Trials of a nanobody binder against a DUF6950 domain-containing protein from Rhizobium

Target, DUF6950 domain-containing protein: MALTVLDAFIADMAQKPFCWRNLNCGLELADWWRVNHGIDPAADLRGVVTDAADAEQLIADRGGLVSLVSAIATKAGAVGSAGDRPGDFGVIEVAGVQYCAILSSSGRWIVKAERGVAGFRDCTVLAAWSI
Starting binder, a nanobody, with residues numbered sequentially along the chain: QVQLQESGGGLVQPGGSLRLSCAASGRTSNIVFMSWFRQAPGKEREFVATASWRVDRTFYADSVQGRFTVSRDNAKNTVYLQMNSLKPEDTAVYYCAIIINASRVDEYDYWGQGTQVTVSS

Backbone model:
């Protein structure tokens, strides 16, 4: 119960209604950056896609989810990480599927789900950055 | 190098309201978050609410969502906690805490001395 801003952000993320834009987990990473740094690294992506097909096309056009997130993180000045400290963010892979995720205080990678969040401990960290 | 001073605590009946303030002084040019915590006797200190200093976003513990409102005045380096619909279980010492400049978000840099809030009939 010794919670911090990170835990409160994740709880708020869990309560958000489902949004059918497939970049929602990526936009949550941008929100995490924004509340910490004051700059929206995904400002030009918001409202660009209107459905899941649009989001898939954007990801594909940018060379995949890892490439898309890496480009945005680099432009924002994020420092690379091994993904081992609470608050780190990045892209994980679980059962062949890639997700944007934030590392929680409990050591689980948190992904925004349709309702709530999903937490993964056994996953491959494809790329990660420090907040 | 930062001092935090809470004020506004007191005794109030259930259902009542109080407004807490916390003013930061010292080296305050790079505030990232100002947060409220509380600690009841014999319990661990728990998160209550926080305001991001750099964007207009606030976050709350589930137990106070809808009843408490955190706000800020950046010009005065002050965060406020408006506490409505108070319950006996809100009785605690309320602490202000701050994260400044590139500090780790899982650790608070400075803490205030606390202000007592007592909710009792």
């Amino acid at each position: 119960m010794a919670l911090t801003v990170l835990d409160a952000f994740i709880a708020d993320m869990a309560q958000k209604p489902f949004c059918w834009r497939n970049l929602n987990c990526g936009l949550e990473l941008a929100d995490w950056w924004r509340v910490n740094h004051g700059i929206d690294p995904a400002a030009d992506l918001r409202g660009v896609v209107t459905d899941a097909a649009d989001a898939e096309q954007l990801i594909a056009d940018r060379g995949g989810l890892v490439s898309l997130v890496s480009a945005i993180a680099t432009k924002a000045g994020a420092v690379g990480s091994a993904g081992d400290r609470p608050g780190d963010f990045g892209v994980i892979e679980v059962a062949g599927v890639q997700y944007c995720a934030i590392l929680s205080s409990s050591g689980r990678w948190i992904v925004k789900a349709e309702r709530g969040v999903a937490g993964f401990r056994d996953c491959t960290v494809l790329a990660a950055w420090s907040i | 190098q930062v001092q935090l001073q809470e004020s506004g605590g007191g005794l109030v009946q259930p259902g009542g309201s109080l407004r807490l303030s916390c003013a930061a002084s010292g080296r305050t040019s790079n505030i990232v978050f100002m947060s409220w915590f509380r600690q009841a006797p014999g319990k661990e200190r728990e998160f209550v609410a926080t305001a991001s200093w750099r964007v207009d976003r606030t976050f709350y513990a589930d137990s106070v969502q809808g009843r408490f409102t955190v706000s800020r005045d950046n010009a005065k380096n002050t965060v406020y906690l408006q506490m409505n619909s108070l319950k006996p279980e809100d009785t605690a010492v309320y602490y202000c805490a701050i994260i400044i400049n590139a500090s780790r978000v899982d650790e608070y840099d400075y803490w205030g001395q606390g202000t007592q809030v007592t909710v009792s009939s």

The structures and the binding outcomes described here are all computed; none has been measured in an experiment.

Trial 1. In the F59T/Y108L variant, the bond with the target is predicted to be far weaker than in the starting design, which stays the current lead. Phe59, in CDR2, lies against the target's Ala8, Phe9, Asp12 and Val35, while Tyr108, in CDR3, rests on the target's Thr4. With both edits in place the model finds no dependable placement for the binder, so no new contacts can be read. Thr59 is much smaller and more polar than Phe, which probably suits this largely nonpolar patch poorly, but the two edits are not separated.

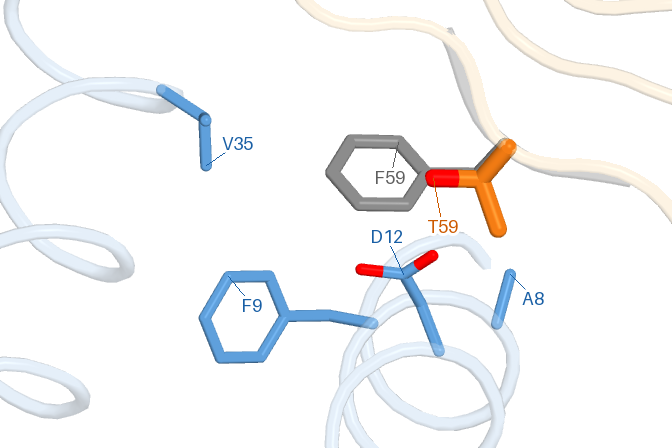
Close-up of F59T laid onto the earlier design's pose, with the old side chain gray, the new one orange and the target's Ala8, Phe9, Asp12 and Val35 blue. The close-ups each come from a single predicted structure, whose polar contacts are dashed; only those that persist from model to model count as bonds in the text.

Trial 2. Carrying F33N, the binder forms an interaction with the target that is predicted to be far weaker than that of the current lead, which is kept. Phe33, in CDR1, packs against the target's Val5, Val35 and Asn36. The Asn33 variant has no reliable modelled pose, so its contacts are unknown. A likely reason is that a small polar amide replaces an aromatic ring that had two valines for neighbors.

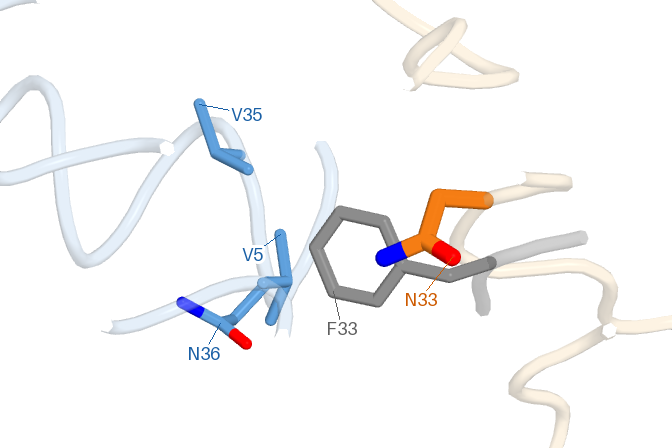
Close-up of F33N with the target's Val5, Val35 and Asn36.

Trial 3. A change is made to the binder: F59M. The predicted outcome for binding is a large decline, and the current lead stands. Phe59 in CDR2 again starts from its contacts with the target's Ala8, Phe9, Asp12 and Val35, and again the model cannot place the variant with any certainty. Met is nonpolar and fairly large, so lost hydrophobicity alone is a poor explanation; the missing aromatic ring is a more plausible one.

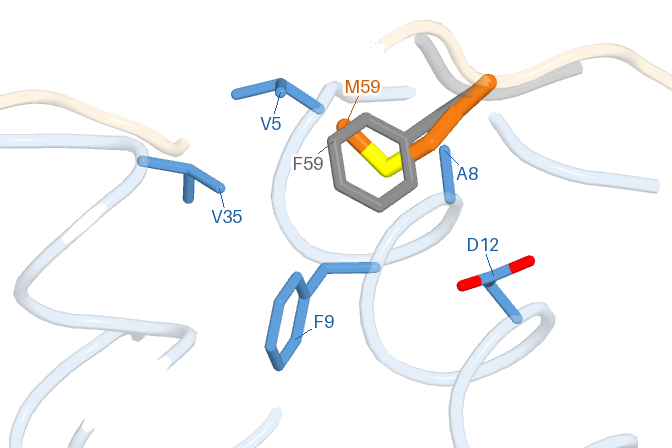
Close-up of F59M with the target's Val5, Ala8, Phe9, Asp12 and Val35.

Trial 4. The predicted outcome of R57W is a plain gain in binding to the target, and the variant becomes the current lead. Arg57, in CDR2, forms a salt bridge with the target's Asp12 and packs on Val35, but it also sits close to two like charges, the target's Lys16 and Arg34. Trp57 gives up the salt bridge, keeps a hydrogen bond to Asp12, and packs on Ala8, Phe9, Asp12 and Val35. The gain may come from trading a partly repelled charge for a broad aromatic surface. Contacts shift elsewhere too: Phe59 now reaches the target's Ala11 but leaves Phe9, Ile99 packs on Val5, and Val105 forms a backbone-to-backbone hydrogen bond with Leu6, while Phe47 loses Ala8 and Thr50 loses Val5.

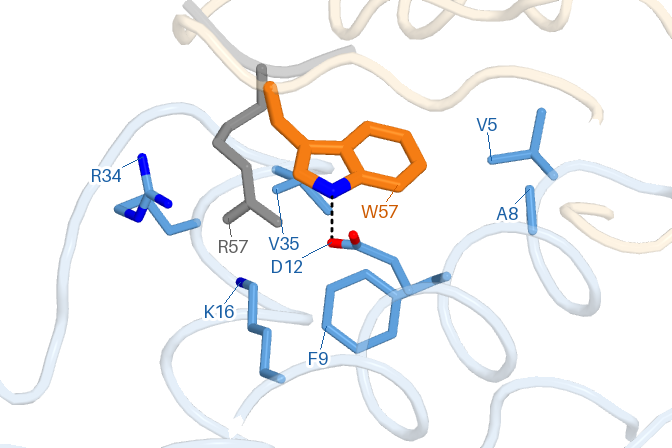
Close-up of R57W with the target's Val5, Ala8, Phe9, Asp12, Lys16, Arg34 and Val35.

Trial 5. If F59Y were made, binding of this binder to the target would probably be about the same, so the edit is not carried forward and Phe59 remains. In the current lead, Phe59 packs on the target's Ala8, Ala11 and Asp12. Tyr59 keeps all three contacts and adds a hydrogen bond to the target's Gln15. The likely reading is that the retained aromatic ring does most of the work here, with the extra hydrogen bond adding little.

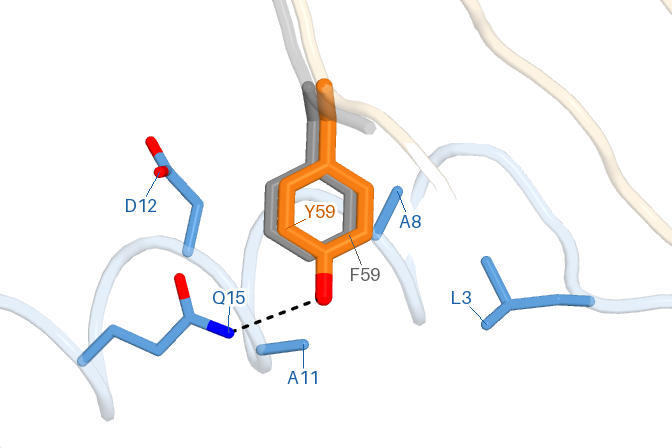
Close-up of F59Y with the target's Leu3, Ala8, Ala11, Asp12 and Gln15.

Trial 6. In the V32L/F33L/V55I variant, the bond with the target is predicted to be far weaker than in the current lead, which does not change. Val32 and Phe33, in CDR1, pack on the target's Asn36, with Phe33 also touching Val5 and Val35; Val55, in CDR2, packs on Arg34, Val35 and Gly38. The model settles on no trustworthy pose for the triple variant. All three replacements are nonpolar, so polarity is not the issue. Loss of the ring at position 33 is a possible cause, but the trial cannot isolate it.

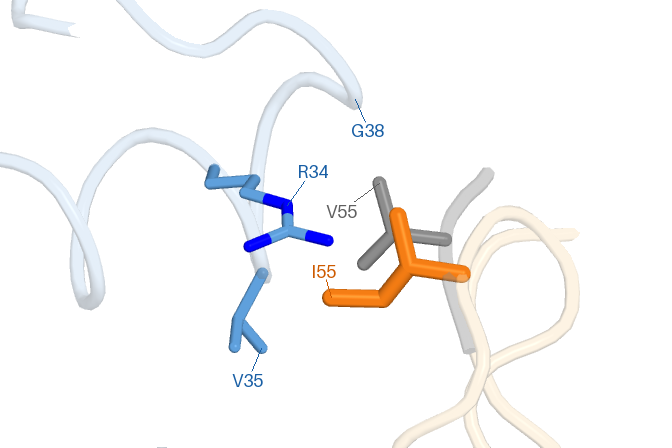
Close-up of V55I with the target's Arg34, Val35 and Gly38.

Trial 7. Carrying A102P/S103N, the binder forms an interaction with the target that is predicted to be stronger than that of the current lead, and it takes over that place. Both residues are in CDR3. Ala102 only grazes the target's Asn36, His37 and Ile131, whereas Pro102 packs firmly on His37. Ser103 lightly touches Arg85; Asn103 has similarly light contact with Arg85, Pro86, Ser130 and Ile131. The larger side chains probably fill more of the space beside the target, though the share owed to each edit is unknown.

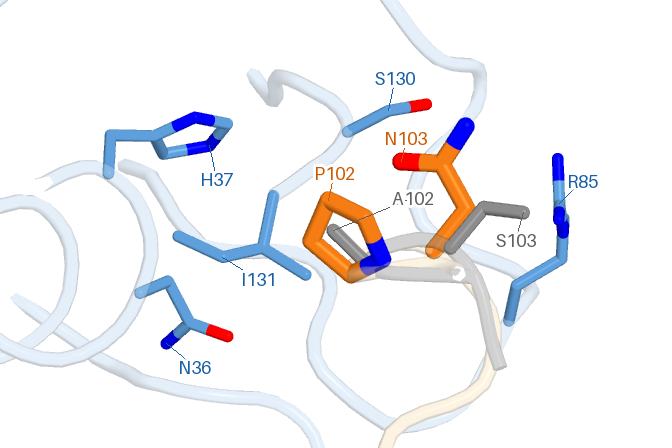
Close-up of A102P and S103N with the target's Asn36, His37, Arg85, Ser130 and Ile131.

Trial 8. A change is made to the binder: S35G. The predicted outcome for binding is a decline, and the current lead is retained. Ser35, at the end of CDR1, makes only slight contact with the target's Val5, and Gly35, having no side chain, makes no lasting contact at all. Trp57 also loses its packing on the target's Asp12. These are small changes, and they account for the decline only in part.

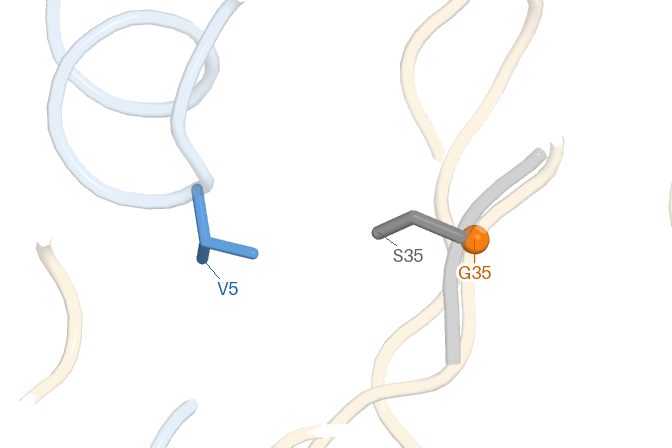
Close-up of S35G with the target's Val5.

Trial 9. The predicted outcome of R54E is a loss of binding to the target, so Arg54 stays in the current lead. This CDR2 residue forms a hydrogen bond to the backbone of the target's Asn36 and packs on His37. Glu54 has neither contact and packs on Gly38 instead. Losing the hydrogen bond is the simplest likely reason for the decline.

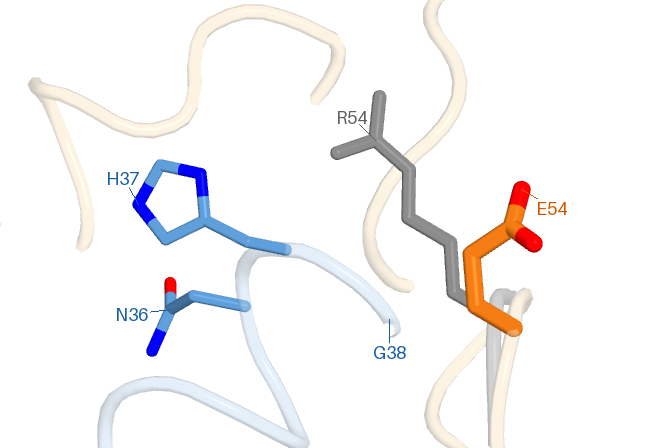
Close-up of R54E with the target's Asn36, His37 and Gly38.

Trial 10. If I99Y/R104H were made, binding of this binder to the target would probably be compromised; the current lead is unchanged. Ile99, in CDR3, packs on the target's Val5, and Arg104, in the same loop, has a faint contact with Arg85. Neither Tyr99 nor His104 keeps a steady contact with the target. The lost nonpolar contact between Ile99 and Val5 is the more substantial of the two, which hints at its importance, but the edits are not tested apart.

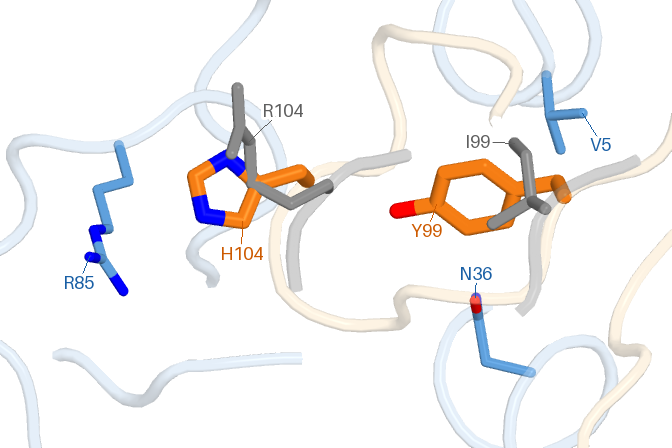
Close-up of I99Y and R104H with the target's Val5, Asn36 and Arg85.

Trial 11. In the R54S/D106S/Y108E variant, the bond with the target is predicted to be far weaker than in the current lead, which is kept. Arg54 starts with its hydrogen bond to the backbone of the target's Asn36 and its packing on His37. In CDR3, Asp106 packs on Pro86 and Tyr108 on Val5. No dependable pose emerges for the variant. Ser54 is much shorter than Arg and probably cannot replace its contacts, but the other two edits may share the blame.

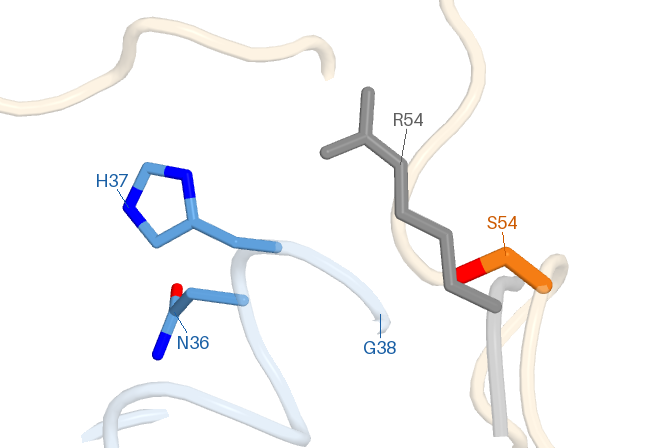
Close-up of R54S with the target's Asn36, His37 and Gly38.

Trial 12. Carrying F33L/P102V, the binder forms an interaction with the target that is predicted to be much weaker than that of the current lead, which remains in place. Phe33 packs on the target's Val5, Val35 and Asn36, and Pro102 on His37. The modelled variant has no reliable arrangement from which to read contacts. Leu33 is nonpolar but not aromatic, so the result fits a need for a ring at position 33, without proving it, since Pro102 changes as well.

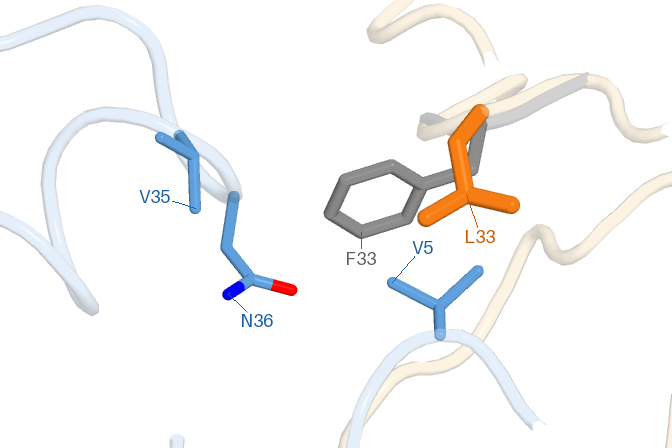
Close-up of F33L laid onto the earlier design's pose, with the target's Val5, Val35 and Asn36.

Trial 13. A change is made to the binder: V55T. The predicted outcome for binding is no real change, and the current lead keeps Val55. That CDR2 residue packs on the target's Arg34, Val35 and Gly38, while Thr55 keeps only the contact with Arg34. Thr is close to Val in size, which may be why the swap is tolerated, and the lost contacts seem to matter little.

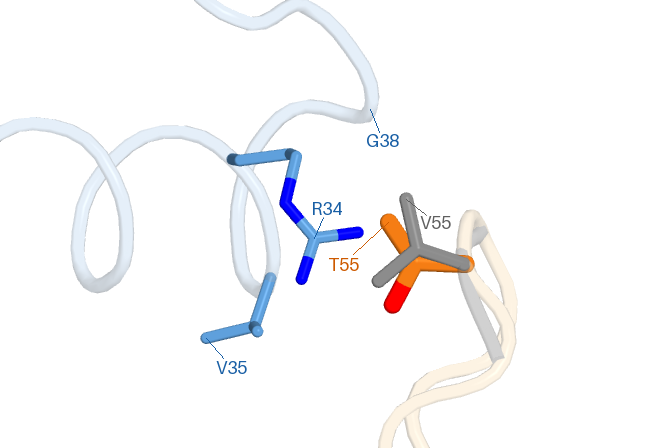
Close-up of V55T with the target's Arg34, Val35 and Gly38.

Trial 14. The predicted outcome of V55T/V105P/Y108N is a gain in binding to the target, and this variant becomes the current lead. Thr55 again packs only on the target's Arg34. In CDR3, Pro105 keeps the backbone-to-backbone hydrogen bond with Leu6 and the packing on Leu6, Trp32 and Ile131 that Val105 had, and adds Gly87. Tyr108 packs on Val5, but Asn108 has no steady contact. Nearby, the binder's Asp106 now also packs on the target's Thr4. V55T made no real difference alone, so the gain probably depends on the CDR3 edits or on the combination; the contacts do not settle which.

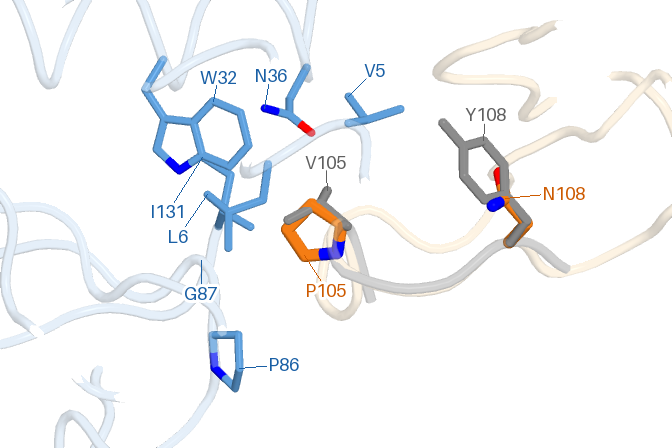
Close-up of V105P and Y108N with the target's Val5, Leu6, Trp32, Asn36, Pro86, Gly87 and Ile131.

Trial 15. If T50R/T55N/D106G were made, binding of this binder to the target would probably be severely compromised, and the current lead is unchanged. Thr50, in CDR2, lightly touches the target's Val5 and Ala8; Thr55 packs on Arg34; Asp106, in CDR3, packs on Thr4 and Pro86. The model offers no settled pose for the variant. A large, charged Arg50 beside Val5 and Ala8 is a likely problem, though the other edits could contribute.

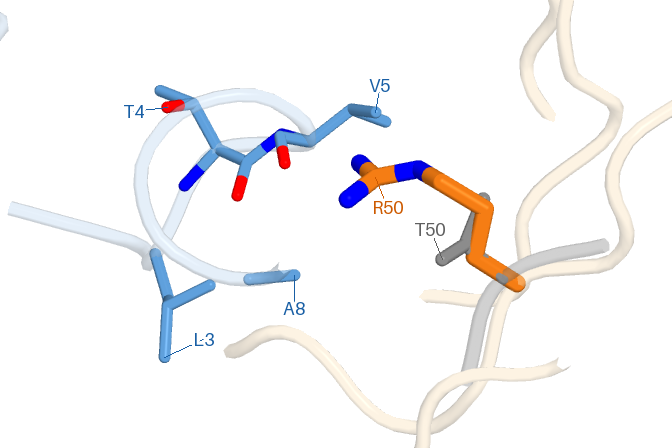
Close-up of T50R laid onto the earlier design's pose, with the target's Leu3, Thr4, Val5 and Ala8.

Trial 16. In the P105V variant, the bond with the target is predicted to be about as strong as in the current lead, which keeps Pro105. Val105 retains the backbone-to-backbone hydrogen bond with the target's Leu6 and the packing on Trp32 and Ile131, but loses its packing on Leu6 and Gly87. Asp106 also loses Thr4. Both side chains are compact and nonpolar, which probably explains why either serves. Pro105 therefore does not, by itself, appear to account for the gain in Trial 14.

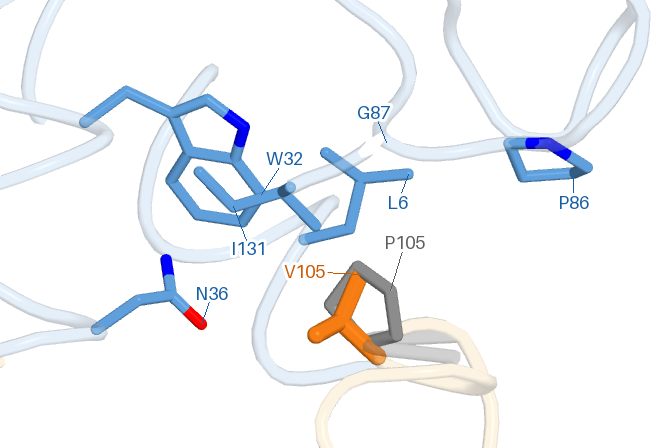
Close-up of P105V with the target's Leu6, Trp32, Asn36, Pro86, Gly87 and Ile131.

Trial 17. Carrying N103D/R104Q, the binder forms an interaction with the target that is predicted to be far weaker than that of the current lead, which stands. Asn103, in CDR3, has light contact with the target's Arg85, Pro86, Ser130 and Ile131, and Arg104 has no steady contact. The variant cannot be placed reliably. The known contacts do not explain so large a loss; an acidic residue near Arg85 might even have been expected to help.

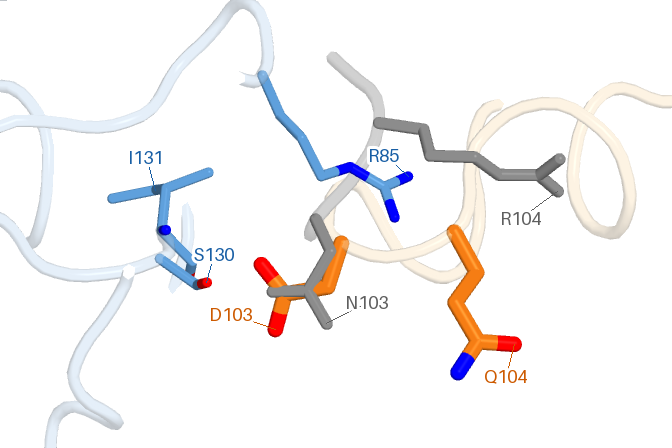
Close-up of N103D and R104Q laid onto the earlier design's pose, with the target's Arg85, Ser130 and Ile131.

The best design overall is the one from Trial 14, which combines R57W, A102P, S103N, V55T, V105P and Y108N. It is predicted to bind far better than the starting design.

Final binder: QVQLQESGGGLVQPGGSLRLSCAASGRTSNIVFMSWFRQAPGKEREFVATASWRTDWTFYADSVQGRFTVSRDNAKNTVYLQMNSLKPEDTAVYYCAIIINPNRPDENDYWGQGTQVTVSS

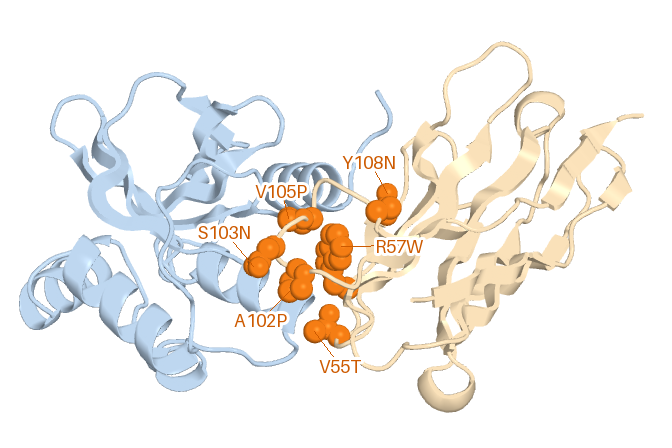
The whole final complex, with the target pale blue, the binder pale orange and the side chains that differ from the start shown as orange spheres.

What the predictions favor against this target is a mostly nonpolar, aromatic surface backed by a few well-placed hydrogen bonds. Position 59 seems to need an aromatic side chain beside the target's Ala8 and Asp12: Phe and Tyr perform alike, while Met does far worse. Position 33 also appears to want Phe against Val5 and Val35; Asn fails alone, and Leu fails in both combinations that include it. Trp at position 57 is favored over Arg, pairing broad packing with a hydrogen bond to Asp12. Arg54 is worth keeping for its hydrogen bond to the backbone of Asn36, and an acidic replacement is best avoided.

Other positions are more forgiving or less certain. Position 55 accepts Val or Thr, and position 105 accepts Val or Pro, so compact side chains suit both. Ser35 is better left alone, even though its contact is slight. In CDR3, Pro102 with Asn103 is favored as a pair, and Ile99 probably helps through Val5. Changes at Thr50, Asp106 and Arg104 appear only in combinations that lose binding, so caution is sensible there, but no single edit can be blamed.